A methionine near the start of a helix is the landmark of this site on the target, a bacterial carrier domain-containing protein. A serine and an aspartate precede it, and a nonpolar patch bordered by glutamates lies nearby.

Target sequence: MEELLTKVRTAFQSAFSIDPQTVTIDTVPSDVPAWDSMGHVTLASSLEQAFGLTFDVDDLMAMEDVKSICRVVQSKLGQVQRA

Starting design, a 94-residue minibinder: SEEEKALEEFFKELKEFQDEMDEIIKKKGEKPSLEDYEKLRKAIVELVKKTPKSVKKLAKKYALAFFYFLLLQHGLSKEEAKKLTDKLKKLINQ

In silico complex, binder last:
């Protein structure tokens, strides 16, 4: 979880140019001004880069907050390991 | 690269769509109507159609995510946003 959150924070820094330490498991879009509709797309791109993953539409739509992002990433990493 | 430039132009056009919808809310003082979302859906379909083949799969994915979150941002429920996004998904895959 801590390793995963570190990479998520890197993605937020890349996408929104914010201090990654401000991003916690409880962070929601209202906490981050740049995290609007276009921000979701930008962040998704940054997350794919940070984790070396490819997200499908359902994955992206599930990324509603940091907690949800972590859940989606964990699930995708589990899928890659089983494949 | 040519692919990077194509994606940059695609994202630029999505941002313009977001700005247009935000302007509608500002002028009306209300949420966009179903008619406004239908115009946006048609515009997104045209944007995906003109997007180069090399990046079209990626463009479709991001367009759907953008539309879904835009609907949520403007106050639609997850159920409503998903329903309208599924409609867009069918149209861009025709």
């Amino acid at each position: 979880m801590e390793e995963l959150l570190t990479k998520v924070r890197t993605a937020f820094q890349s996408a929104f140019s914010i201090d990654p330490q401000t991003v916690t498991i409880d962070t929601v879009p209202s906490d981050v001004p740049a995290w609007d509709s276009m921000g979701h797309v930008t962040l998704a791109s940054s997350l794919e880069q940070a984790f070396g993953l490819t997200f499908d539409v359902d994955d992206l739509m599930a990324m509603e907050d940091v907690k949800s992002i972590c859940r989606v990433v964990q699930s995708k990493l589990g899928q890659v390991q089983r494949a | 690269s040519e692919e990077e430039k194509a994606l940059e132009e695609f994202f630029k056009e999505l941002k313009e769509f977001q700005d247009e919808m935000d302007e509608i809310i500002k002028k009306k003082g209300e949420k966009p109507s179903l008619e406004d979302y239908e115009k946006l859906r048609k515009a997104i379909v045209e944007l995906v159609k003109k997007t180069p083949k090399s990046v079209k799969k990626l463009a479709k994915k991001y367009a759907l995510a953008f539309f879904y979150f835009l609907l949520l941002q403007h106050g639609l429920s997850k159920e409503e946003a998903k329903k309208l996004t599924d409609k867009l998904k069918k149209l861009i895959n025709q």

All structures and outcomes here came from prediction, and none was measured. In the starting model, binder helix 1 lay against that methionine, target Met38, helix 3 ran across target Ser37, Val41, Leu60 and Met61, and helix 4 reached target Met61 and Glu64. Each trial made substitutions in the best binder so far, the incumbent, and was compared with it.

Trial 1 combined Q18N in helix 1 with Y62V and F69N in helix 3, and predicted affinity was far lower. Binder Asn18 lacked the glutamine's hydrogen bonds to target Asp36 and the Met38 backbone. Binder Val62 touched only target Val41, giving up Ser45, Leu60 and the hydrogen bond to Glu48, while binder Asn69 no longer reached target Leu60 or Met61. Losing aromatic cover over the nonpolar patch probably hurt, though no single substitution could be blamed.

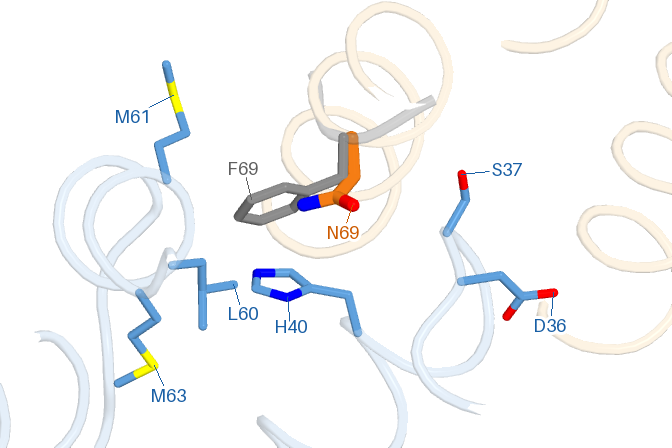
F69N near target Ser37, His40, Leu60 and Met61, with the old side chain gray, the new one orange and target residues blue. Each close-up shows one of several predicted models, with close polar atoms joined by dashes; some don't hold up in repeat predictions, and the text doesn't count them.

In trial 2, T85V in helix 4 left predicted affinity about the same. Threonine and valine, similar in size, each only grazed target Met61, so removing the hydroxyl had little to affect.

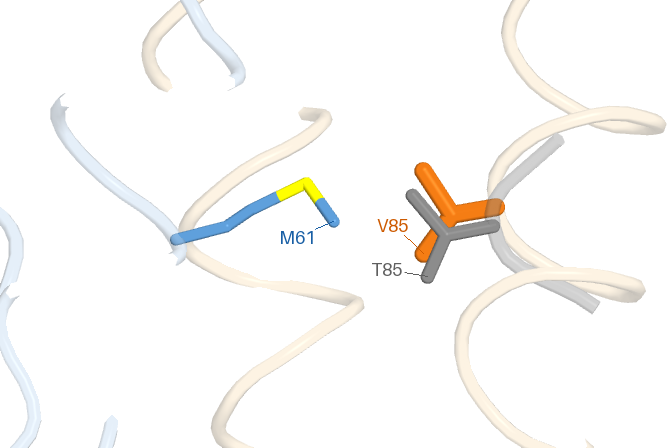
T85V beside target Met61.

Q18R, in trial 3, also matched the incumbent in silico. The arginine formed a salt bridge with target Asp36 and lay against Met38, replacing the glutamine's hydrogen bonds. Binder Leu70 and Gln73 each lost a hydrogen bond to target Ser37, so gains and losses may have cancelled.

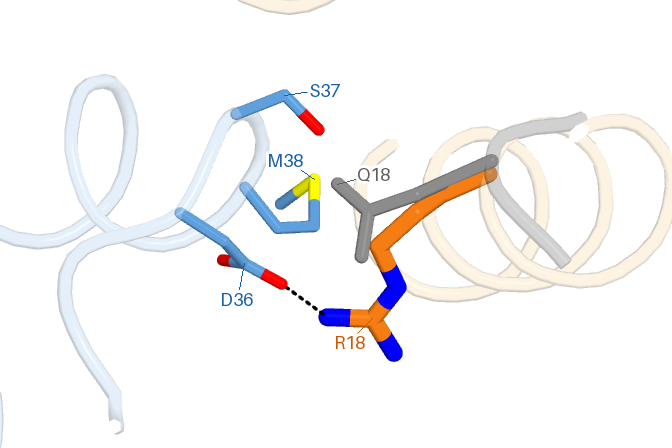
Q18R with target Asp36, Ser37 and Met38.

Trial 4 made A65K, F66I and Q73H in helix 3 and underperformed badly in silico. The complex could not be modelled with confidence, leaving the new contacts unknown. Binder Ala65 had faced target Leu60, Phe66 had covered target Ser37 and Met38, and Gln73 had hydrogen-bonded to that serine. A charged lysine against a leucine was one plausible liability.

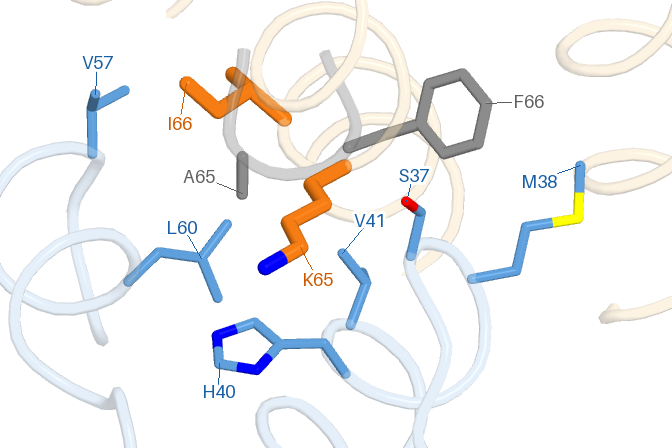
A65K and F66I with target Ser37, Met38, Val41 and Leu60.

Predicted affinity held steady with F66W in trial 5. The larger ring still covered target Ser37 and Met38, reached Val41 and added hydrogen bonding to Ser37, while binder Gln73 lost a bond to the same serine. The position evidently had room for a bigger aromatic group.

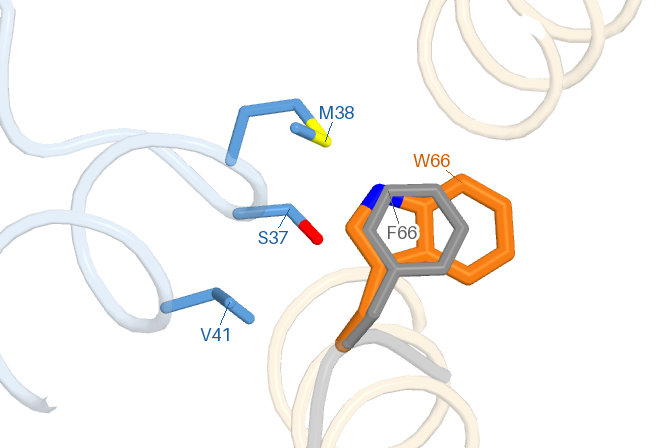
F66W against target Ser37, Met38 and Val41.

Trial 6 placed L70D in helix 3, with no appreciable change in predicted binding. The aspartate stayed against target Ser37, with a side-chain hydrogen bond replacing the leucine's backbone one. Binder Gln18 traded its bond to the target Met38 backbone for one to Ser37, and binder Gln73 lost one there. The serine seemed to accept several arrangements of polar partners.

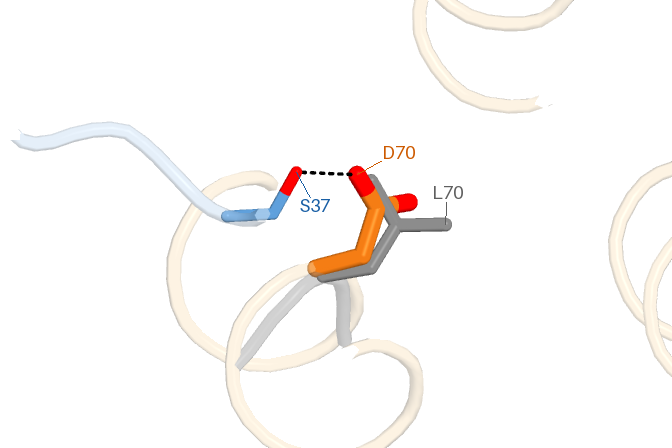
L70D next to target Ser37.

L14I in helix 1, trial 7, performed on a par with the incumbent in silico. Isoleucine rested on target Met38 as leucine had, suggesting that the flexible methionine accommodated either branching pattern.

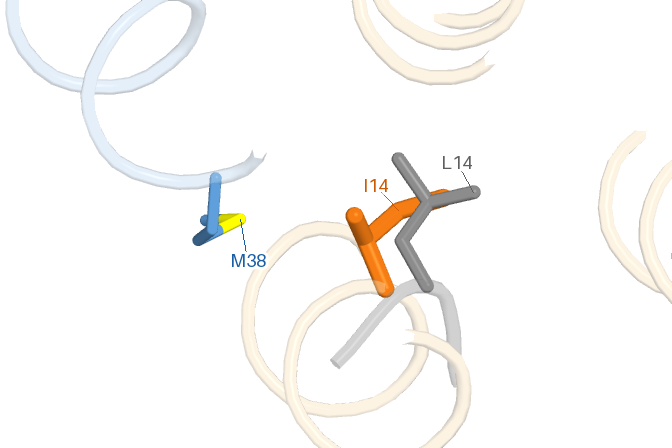
L14I against target Met38.

In trial 8, A65M, Y68N and K78V together were predicted to diminish binding. Binder Met65 extended beyond target Leu60 to His40 and Ala44, Asn68 offered target Met61 a small polar group instead of a ring, and Val78 lost the lysine's salt bridge to target Glu64. Binder Phe69 also left target Leu60, and binder Lys82 left target Met61. These losses apparently outweighed the methionine's extra reach, but their shares could not be separated.

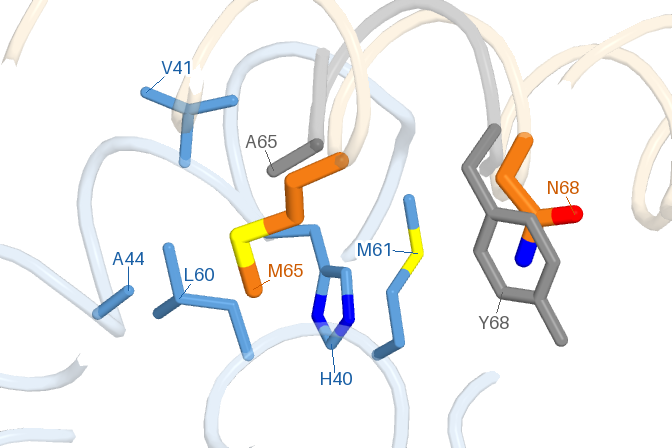
A65M and Y68N with target His40, Ala44, Leu60 and Met61.

Trial 9 tested F66I alone, and predicted affinity was lower. Isoleucine still touched target Ser37 and Met38 and added Val41, while binder Gln18 gained a hydrogen bond to that serine and Leu70 lost one. These contacts did not explain the decline. Since tryptophan had been tolerated, a broad, flat ring may fit here better than a branched aliphatic group.

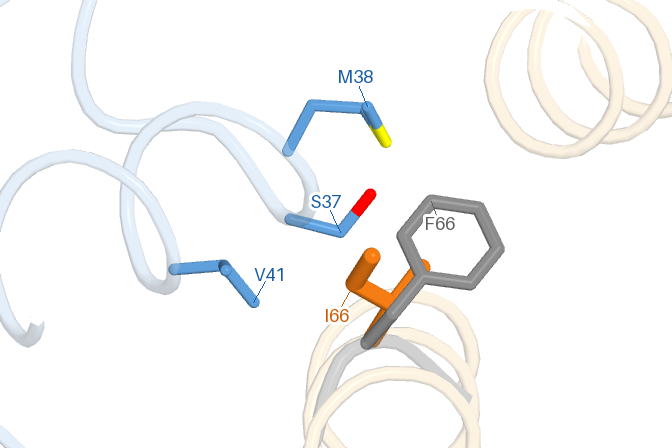
F66I against target Ser37, Met38 and Val41.

K78Q in helix 4 made little difference to predicted affinity in trial 10. A hydrogen bond to target Glu64 replaced the salt bridge, implying that a neutral polar partner sufficed.

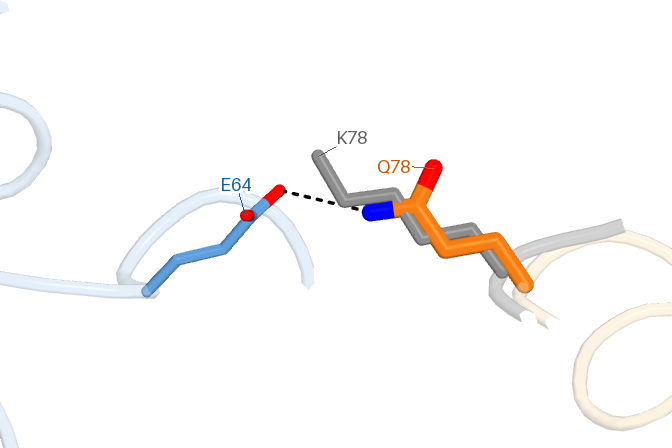
K78Q facing target Glu64.

Trial 11, F69Y, came out level with the incumbent in silico. Tyrosine kept the ring's contacts with target His40, Leu60 and Met61, touched Ser37, and hydrogen-bonded to the target backbone at Leu60, Met61 and Met63. Those bonds may only have repaid the cost of taking the hydroxyl out of water.

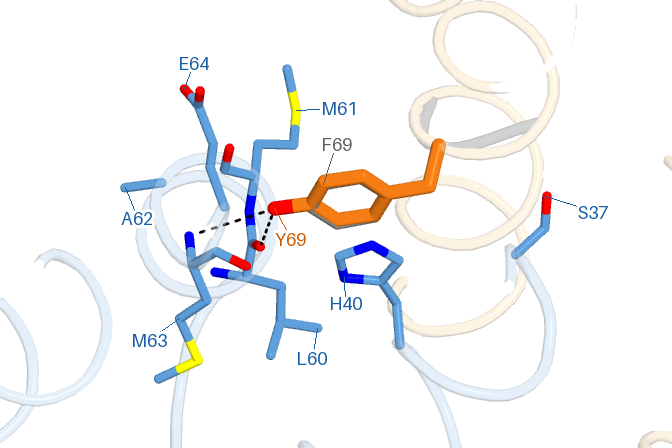
F69Y among target Ser37, His40, Leu60, Met61 and Met63.

With K15R in helix 1, trial 12, predicted binding was essentially unchanged. Both side chains lay against target Met38, presumably through their long aliphatic stems.

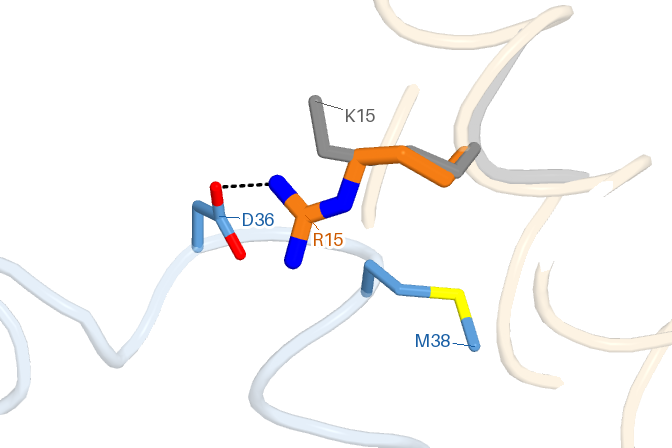
K15R near target Asp36 and Met38.

Trial 13 introduced A65V in helix 3, and predicted affinity was higher. Valine sat against target Leu60, as alanine had. Binder Gln18 gained a hydrogen bond to target Ser37, binder Leu70 lost its backbone bond there, and binder Phe69 moved off target Leu60. The likeliest reading was that a slightly larger nonpolar group filled the space beside the leucine more snugly. This design became the incumbent, carrying Val65 forward.

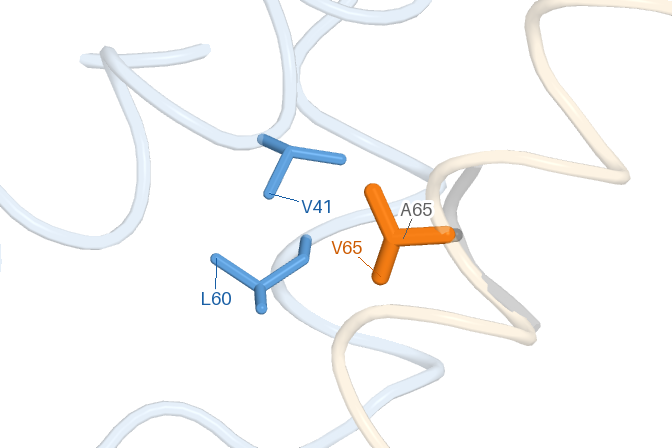
A65V beside target Val41 and Leu60.

E13G, F17I and Q18R, all in helix 1, left predicted affinity near that of the new incumbent in trial 14. Binder positions 13 and 17 had no lasting contact with the target before or after. Arg18 again exchanged the glutamine's hydrogen bonds for a salt bridge to target Asp36 and packing on Met38. None of these substitutions was retained.

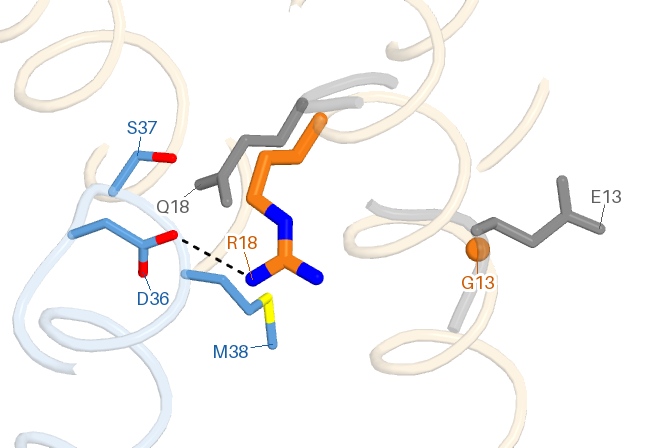
Q18R and E13G, with target Asp36, Ser37 and Met38.

Trial 15 brought together L14R, K15S and L64N, which were predicted to diminish binding sharply. Neither binder Arg14 nor Ser15 maintained contact with target Met38, and binder Gln18 lost its hydrogen bonds to target Asp36 and the Met38 backbone. In helix 3, Asn64 still met target Val57, but with a polar amide. Uncovering the methionine probably contributed, although the combination isolated no cause.

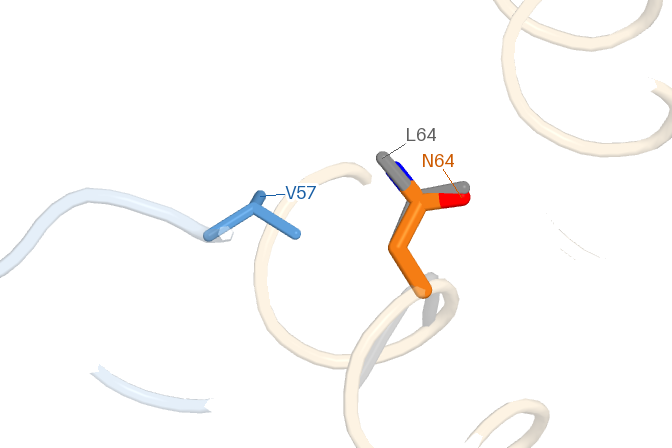
L64N beside target Val57.

The design in trial 16, with Q18F, K61L and F69V, underperformed by a wide margin in silico. Binder Phe18 lay against target Asp36 and Met38 but could not hydrogen-bond. Binder Leu61, in helix 3, lost the lysine's salt bridge to target Glu48 and its bond to the Phe55 backbone, and binder Tyr62 also let go of Glu48. Binder Val69 fell short of target Met61. Depriving acidic residues of their partners and removing the ring at position 69 were both plausible causes.

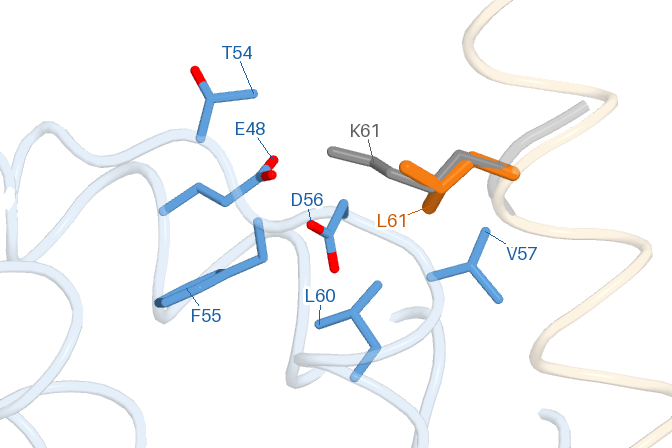
K61L with target Glu48, Phe55, Asp56, Val57 and Leu60.

Trial 17 joined E13G and Q18R with K89I in helix 4, and it outperformed the incumbent in silico. Arg18 made its salt bridge to target Asp36 and lay on Met38, binder Phe69 lost contact with target Ser37, and binder positions 13 and 89 stayed off the interface. The contacts left the gain unexplained, since Arg18 had made the same ones in trials 3 and 14 without benefit. Having Ile89 and keeping Phe17 distinguished this design from trial 14, so an indirect effect on the binder's fold was possible. All three substitutions were kept.

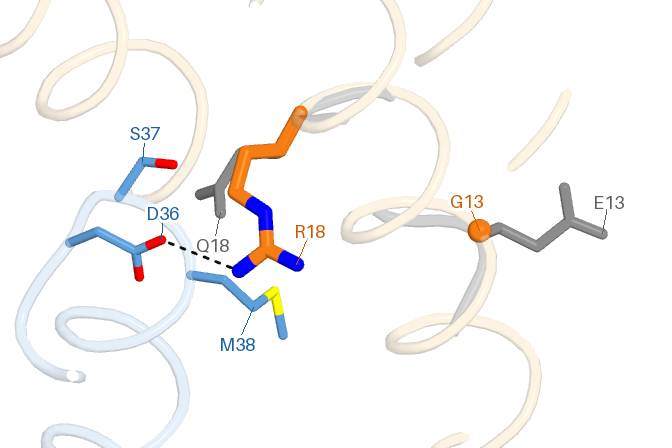
Q18R and E13G, shown with target Asp36, Ser37 and Met38.

The best design overall thus carried E13G, Q18R, A65V and K89I. Its interface was modelled with confidence, and its predicted affinity was higher than that of the starting design.

Final sequence: SEEEKALEEFFKGLKEFRDEMDEIIKKKGEKPSLEDYEKLRKAIVELVKKTPKSVKKLAKKYALVFFYFLLLQHGLSKEEAKKLTDKLIKLINQ

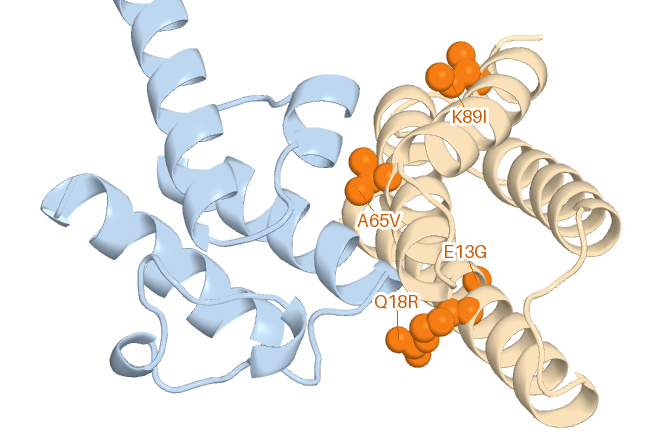
The final complex, with the target pale blue, the binder pale orange and side chains that differ from the start as orange spheres.

The predictions favored nonpolar cover for the target's methionines and the patch between them. Binder Phe11, Leu or Ile at 14, and Lys or Arg at 15 surrounded target Met38, with Phe or Trp at 66 doing better than Ile. In helix 3, Tyr62 covered target Val41, Leu64 met target Val57, and Tyr68 and an aromatic residue at 69 covered target Met61. Valine at 65, against target Leu60, was the only substitution to raise predicted affinity alone.

Around this core, the models favored polar partners: binder Gln or Arg at 18 for target Asp36, Lys61 and Tyr62 for target Glu48, and Lys or Gln at 78 for target Glu64, with Gln73 bonding to target Ser37. Extra hydrogen bonds did not in themselves bring a predicted gain. The changes to avoid, judged mostly from combined substitutions, were shrinking the aromatic residues, putting polar groups at binder positions 14, 64 or 65, and leaving the target's acidic residues without partners.